Q: What is the target, and how does the starting design sit on it?

A: The target is a phosphotyrosine protein phosphatase I domain-containing protein from Elstera cyanobacteriorum. All structures and binding effects here are computed, not measured, and may be mistaken.

Target: MGGTQDNRIKVLFFSAGNAVRSILAEAILNRIAPSRFRAFSAGSVPTFCLDPHALGLLRDLGYPTAHLRSKSWTEFLGDGAPRMDLVVNLGSFLPLHPLPGAPLVVEWQIPAPARCALSFITEAHAVYGQLEDRITQLAVQPLRALLQIDETRAA

Starting minibinder: MSPNERIRRRILAVIAEHRSLIAGDEEALRRARERGASPAEIRKIENRIAFHRLMIEIRERDNARLDNGGYEEPPEEDYAKYRRIRQ

Co-folded model of the target and the binder:
Amino acid sequence: MGGTQDNRIKVLFFSAGNAVRSILAEAILNRIAPSRFRAFSAGSVPTFCLDPHALGLLRDLGYPTAHLRSKSWTEFLGDGAPRMDLVVNLGSFLPLHPLPGAPLVVEWQIPAPARCALSFITEAHAVYGQLEDRITQLAVQPLRALLQIDETRAA
Amino acid sequence: MSPNERIRRRILAVIAEHRSLIAGDEEALRRARERGASPAEIRKIENRIAFHRLMIEIRERDNARLDNGGYEEPPEEDYAKYRRIRQ
């Protein structure tokens, strides 16, 4: 899938708003396994505004955040855009429009944090923990097993 | 320009992108029908159009609500519509 200059597996994390879940996932994978993976994120209905609690959580845990932004999946259709090897749908409206490179698609059911003010920070930490656990499992997979996971893929 | 106005302009730009994709898909659908394409190919194109229309519907509601509050996750009704289109 990639050219001779980029051997990393490119992963696109998808959530509806691209403000919490997929932002956290992008940050986690890029820290855990930067030599094997390059993570991106997008939304099907992006907010164009990062959630300040999610951003605060990442900063408190020492993640670089300056490059993170809420963006539309359509940015990945252009000729200059990176081609994805894997798409991880975190419960969003996965585009029915084809993505270039025909990436493998997996579905992770990660609930959005509830918007109740009293519990949101606690729920964001719980979502972070769920994502860290799943991403750690993904990051240790052999390349062949990873690229052949198709339990949720539509042909 | 205010932060909400910047977000509004970006939502409108995304709506325009979906409309452009619909126009391309509608042309693809006309060509497919003219050449007698299979029902499965026709349904695939129709489902792409329906997907983009759903995204526009959601984004128009988001735009209408922008001044009344922050981000809200799309309701289950939107996900149900999406699942029906996907089938």
């Amino acid at each position: 899938m990639g050219g001779t200059q980029d051997n990393r597996i490119k992963v696109l994390f998808f959530s509806a708003g691209n403000a919490v879940r997929s932002i956290l996932a992008e940050a986690i994978l890029n820290r855990i396994a930067p030599s094997r993976f390059r993570a991106f994120s997008a939304g099907s209905v992006p907010t164009f505004c990062l959630d300040p609690h999610a951003l605060g959580l990442l900063r408190d845990l020492g993640y670089p955040t300056a490059h993170l932004r809420s963006k539309s999946w359509t940015e990945f259709l252009g000729d200059g855009a990176p081609r994805m090897d894997l798409v991880v749908n975190l419960g969003s409206f996965l585009p029915l429009h084809p993505l270039p490179g025909a990436p493998l698609v997996v579905e992770w059911q990660i609930p959005a944090p509830a918007r109740c003010a009293l519990s949101f920070i606690t729920e964001a930490h719980a979502v972070y923990g769920q994502l860290e656990d799943r991403i750690t499992q993904l990051a240790v997979q052999p390349l062949r097993a990873l690229l052949q996971i198709d339990e949720t893929r539509a042909a | 320009m205010s932060p909400n106005e910047r977000i509004r302009r970006r939502i409108l730009a995304v709506i325009a992108e979906h409309r452009s994709l619909i126009a391309g898909d509608e042309e693809a659908l006309r060509r497919a029908r003219e050449r007698g394409a299979s029902p499965a190919e026709i349904r695939k194109i129709e489902n792409r159009i329906a997907f983009h229309r759903l995204m526009i519907e959601i984004r128009e509601r988001d735009n209408a609500r922008l001044d009344n509050g922050g981000y809200e996750e799309p309701p289950e009704e939107d996900y149900a519509k999406y699942r029906r289109i996907r089938q």

The binder's first helix lies against target F48 and T74, its second against V45, W73 and the F93–L96 loop. A binder loop and third helix also reach target F93.

Q: The first mutant has the binder substitutions D78->F and Y82->L. Both original residues touch target F93; Y82 also contacts L94 and hydrogen-bonds to its backbone. Is this likely to strengthen binding?

A: No, it probably weakens it greatly. F78 finds no steady contact, L82 keeps only target F93, and the binder shifts. The lost hydrogen bond may matter, but either substitution could be responsible.

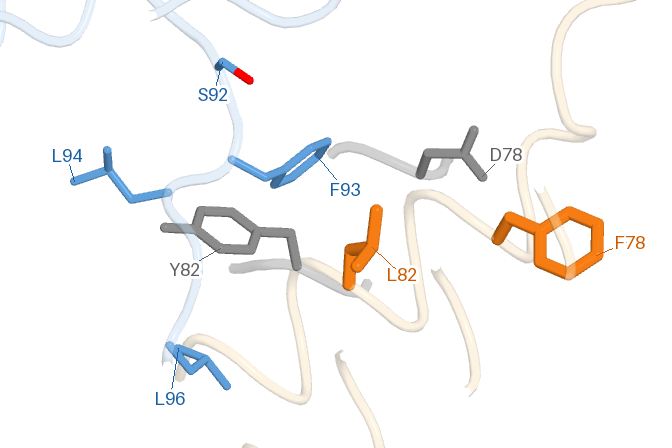
D78->F and Y82->L near target F93 and L94, with old side chains gray, new ones orange and target residues blue. These views use one predicted model apiece and draw its polar contacts as dashes; the text goes by what most predictions agree on, which may be fewer bonds.

Q: R59 rests against target V45 and hydrogen-bonds to the P46 backbone. Is the binder improved by R59->W?

A: It appears not; predicted binding worsens sharply. No reliable pose emerges. Perhaps the rigid ring fits poorly where a flexible polar chain reaches the backbone.

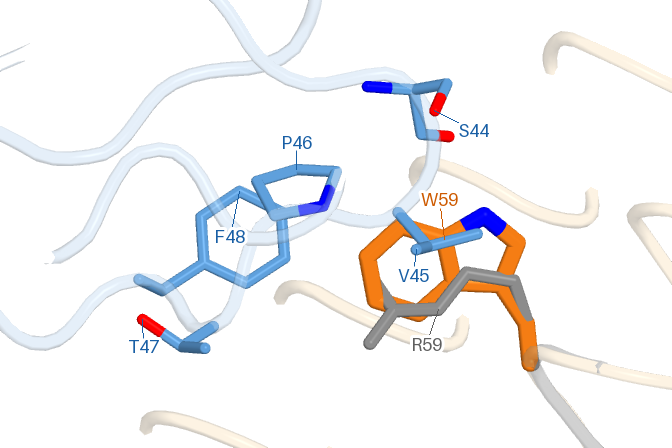
R59->W overlaid on the earlier pose, near target V45 and P46.

Q: E17 hydrogen-bonds to target T74, and F51 lies along target F93–L96. Do E17->I and F51->Y damage binding?

A: They don't; predicted binding improves, making this the best design so far. I17 packs against target T74, while Y51 keeps the ring contacts and hydrogen-bonds to the target F93 backbone. Either could explain the gain.

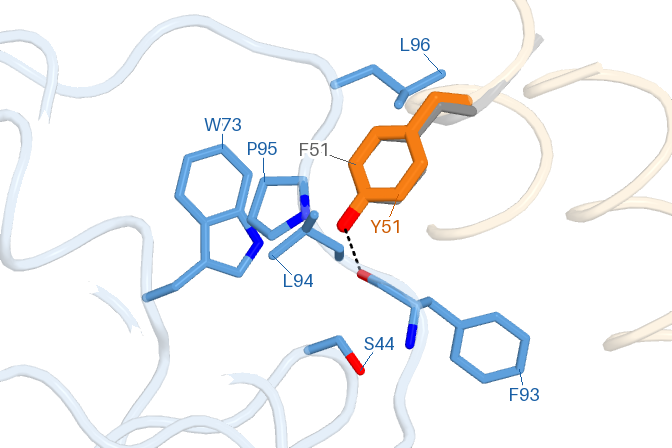
F51->Y among target W73 and F93–L96.

Q: R59 now touches target V45 and P46, still bonding to the latter's backbone. Does R59->Q improve binding, or is it a liability?

A: It improves predicted binding and is kept. Q59 retains the hydrogen bond and target V45, while binder V14 and M55 gain target S72 and S44. A shorter polar chain may let the helices settle closer.

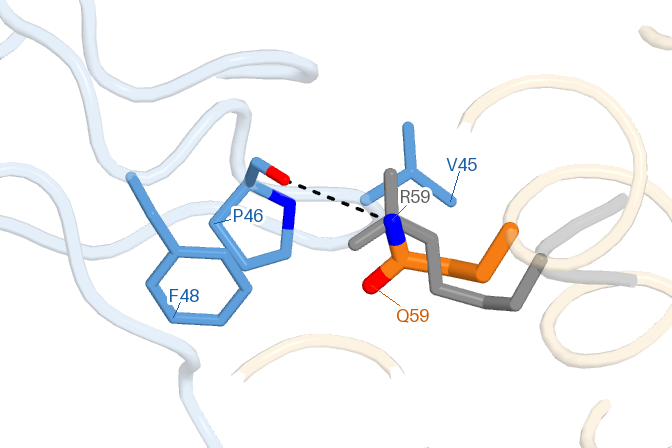
R59->Q beside target V45 and P46.

Q: D78, in the third helix, touches target F93. Is D78->P likely to strengthen binding?

A: No, it probably weakens it severely. The binder's placement becomes uncertain. Proline may distort the helix, or the aspartate itself may be needed.

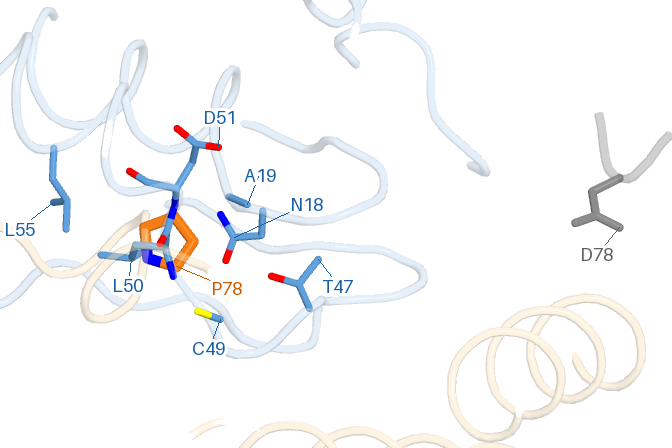
D78->P overlaid on the earlier pose, with target N18, T47 and C49.

Q: R10 touches target F48, and the loop residue P74 touches target F93. Do R10->V and P74->Y improve the binder?

A: It appears not; modelled binding is far worse. V10 keeps target F48 and Y74 reaches A16, V45 and F93, but binder Y71 loses target T47. Replacing proline may disturb the loop, though its effect isn't isolated.

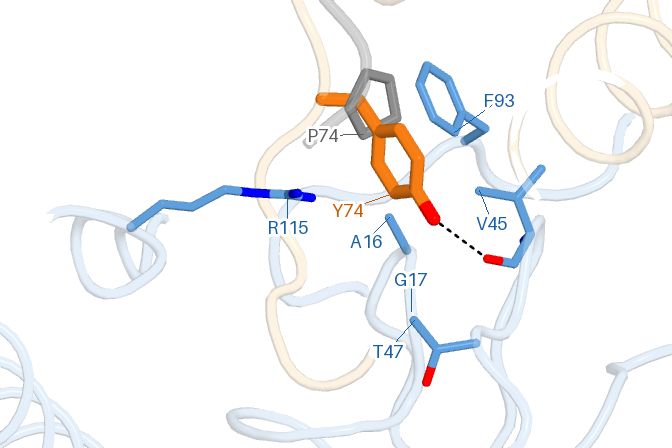
P74->Y near target A16, V45 and F93.

Q: Y79 also leans on target F93. Does Y79->E damage binding?

A: It doesn't; predicted binding is stable, and the best design so far stands. E79 still touches target F93, and binder Y51 gains a hydrogen bond to target W73. A ring seems unnecessary at 79.

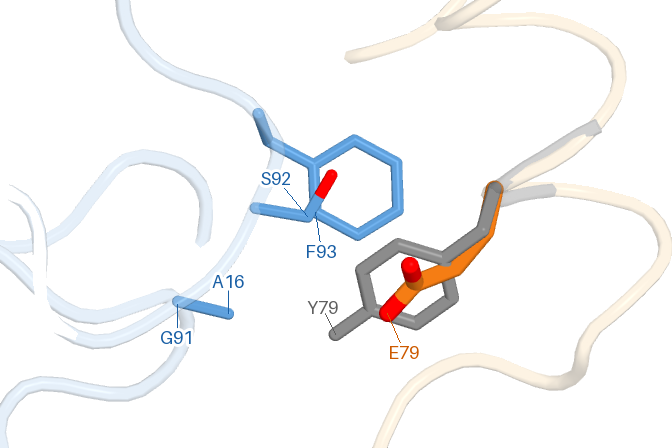
Y79->E near target S92 and F93.

Q: R10 lies against target F48, while N47 only grazes target L96. Do R10->E and N47->R help, or are they liabilities?

A: They improve predicted binding, and both carry forward. Their own contacts hardly change, but binder R6 bonds to the target F48 backbone and R48 reaches target H97, while V14 loses target S72. R10 starts out near target R69, so relieving charge repulsion is one possible, unisolated cause.

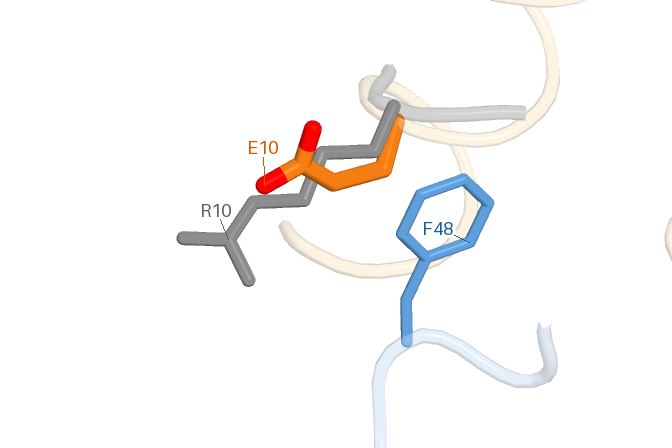
R10->E beside target F48.

Q: L21 contacts target L77, and M55 contacts target S44 and F93. Are L21->F and M55->E likely to strengthen binding?

A: No, they probably weaken it greatly. F21 adds target H97, but E55 loses F93, and binder Y51 loses its backbone hydrogen bond and target L94. Charge in this hydrophobic patch is a plausible cause, though F21 may contribute.

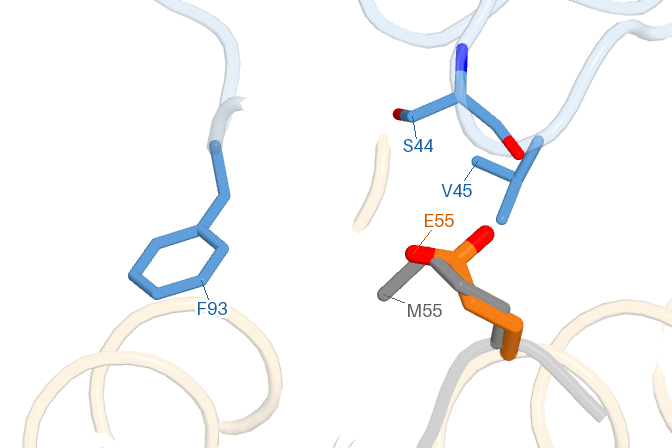
M55->E near target S44, V45 and F93.

Q: I7 touches target F48. Y51 packs against target W73 and F93–L96, hydrogen-bonding to W73 and the F93 backbone. Do I7->L and Y51->R improve the binder?

A: It appears not; predicted binding falls steeply. The binder moves: R51 forms a salt bridge with target E132, and L7 merely brushes target P34 and S35. Losing the central ring probably unseats it, although L7 could share the blame.

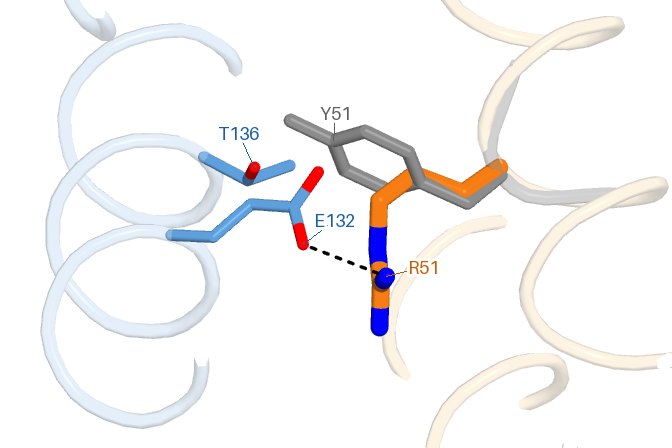
Y51->R near target E132 and T136, with the old binder overlaid on the new pose.

Q: E10 sits against target F48. Does E10->D damage binding?

A: It doesn't; computed binding holds steady, so E10 stays. D10 also touches target F48, suggesting either acid's length suffices.

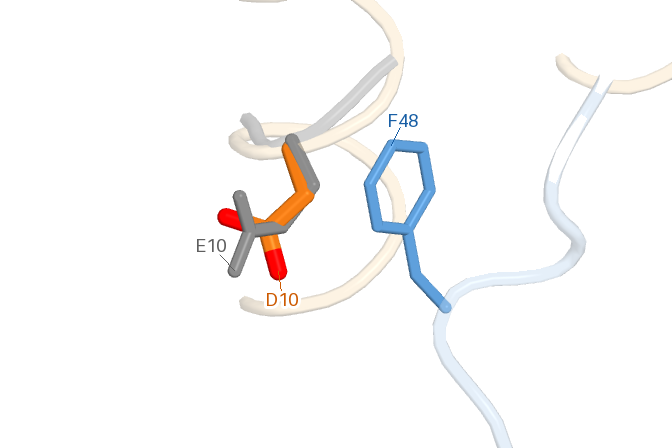
E10->D beside target F48.

Q: E73 forms a salt bridge with target R21 and touches A112. Y79 touches target F93 and bonds to the G91 backbone. Are E73->Y and Y79->L improvements or liabilities?

A: Neither; they are predicted to be neutral and aren't kept. Y73 packs against target A112 and R115 and bonds to the P113 backbone, while L79 keeps target F93. The new contacts may offset those lost.

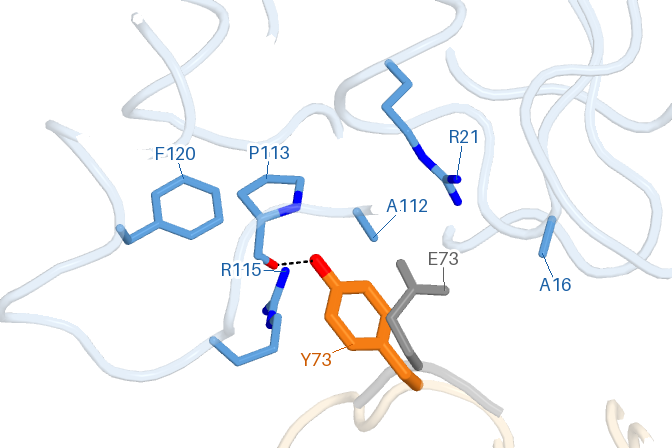
E73->Y near target R21, A112, P113 and R115.

Q: Binder R48 contacts target L96 and H97, and Y51 bonds to target W73 and F93. Are R48->Q and Y51->F likely to strengthen binding?

A: No, they are probably neutral, and neither is retained. Q48 only skims target L96 and P98. F51 loses the hydrogen bonds but keeps the packing, so the ring seems more important than the hydroxyl.

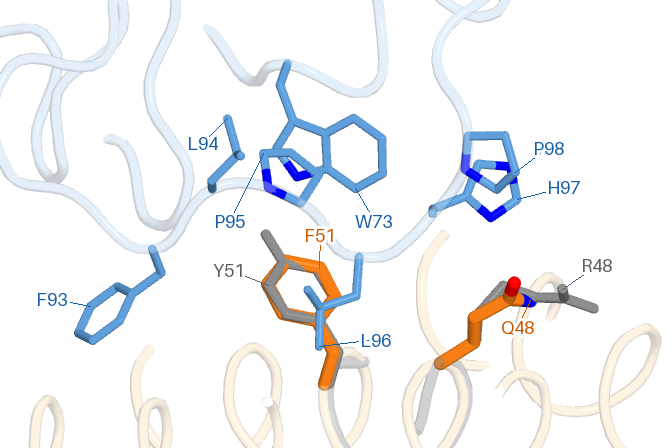
R48->Q and Y51->F along target W73 and F93–P98.

Q: D78 touches target F93, and R86 touches target L96. Do D78->S and R86->D improve the binder?

A: It appears not; predicted binding is much worse. S78 has no lasting contact, D86 scarcely reaches target L96, and binder I58 and Y51 lose their packing and hydrogen bond, respectively, with target F93. Every mutant replacing D78 fares badly, hinting at a structural role, though R86->D may also matter.

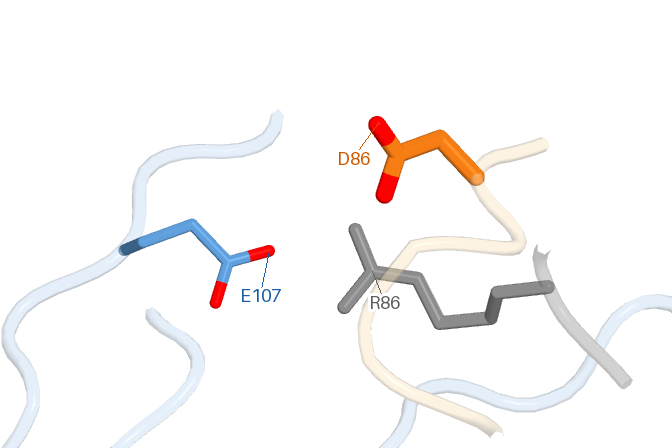
R86->D near target E107, with the old binder overlaid on the new pose.

Q: I58 packs against target V45 and F93; Y79 contacts target G91 and F93. Do I58->E and Y79->L damage binding?

A: They do; predicted binding suffers badly, with no dependable pose. Since L79 is tolerated alongside Y73, the likelier cause is E58 placing charge against hydrophobic side chains.

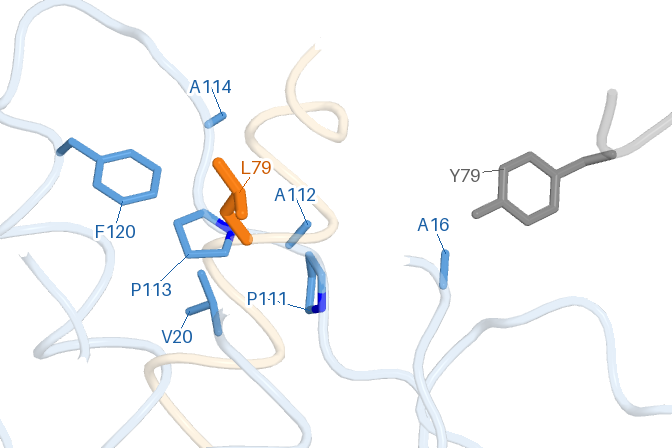
Y79->L overlaid on the earlier pose, near target P111, A112 and P113.

Q: Which design is best overall?

A: The one carrying R10->E, E17->I, N47->R, F51->Y and R59->Q. It is predicted to bind far better than the start, with a confidently modelled interface.

Final sequence: MSPNERIRREILAVIAIHRSLIAGDEEALRRARERGASPAEIRKIERRIAYHRLMIEIQERDNARLDNGGYEEPPEEDYAKYRRIRQ

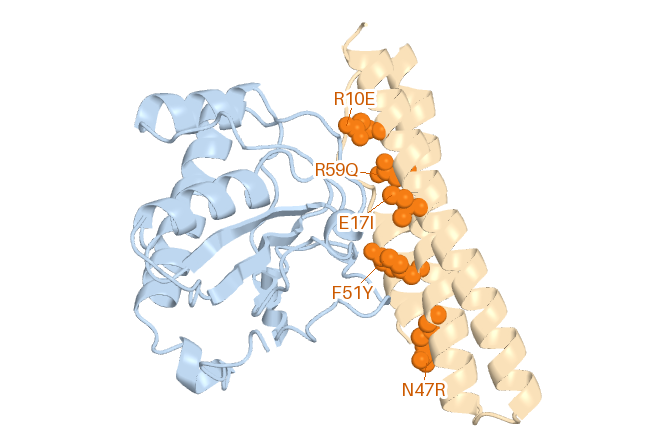
The final complex, with the target pale blue, the binder pale orange and changed side chains as orange spheres.

Q: What does this target want from a binder?

A: The predictions favor hydrophobic cover around target F93: an aromatic ring at binder position 51, with M55, I58, P74 and Y82 around it. Binder I7, I11 and V14 cover target F48, with an acid at 10 beside them, and I17 meets target T74. Near target V45, position 59 favors glutamine over arginine, and D78 is best kept. Position 79 is forgiving, as 48 and 73 seem to be.

The predictions argue against tryptophan at 59 and proline at 78. Less certainly, because these substitutions come paired with others, they disfavor charge at 51, 55 or 58 and replacing P74 or Y82.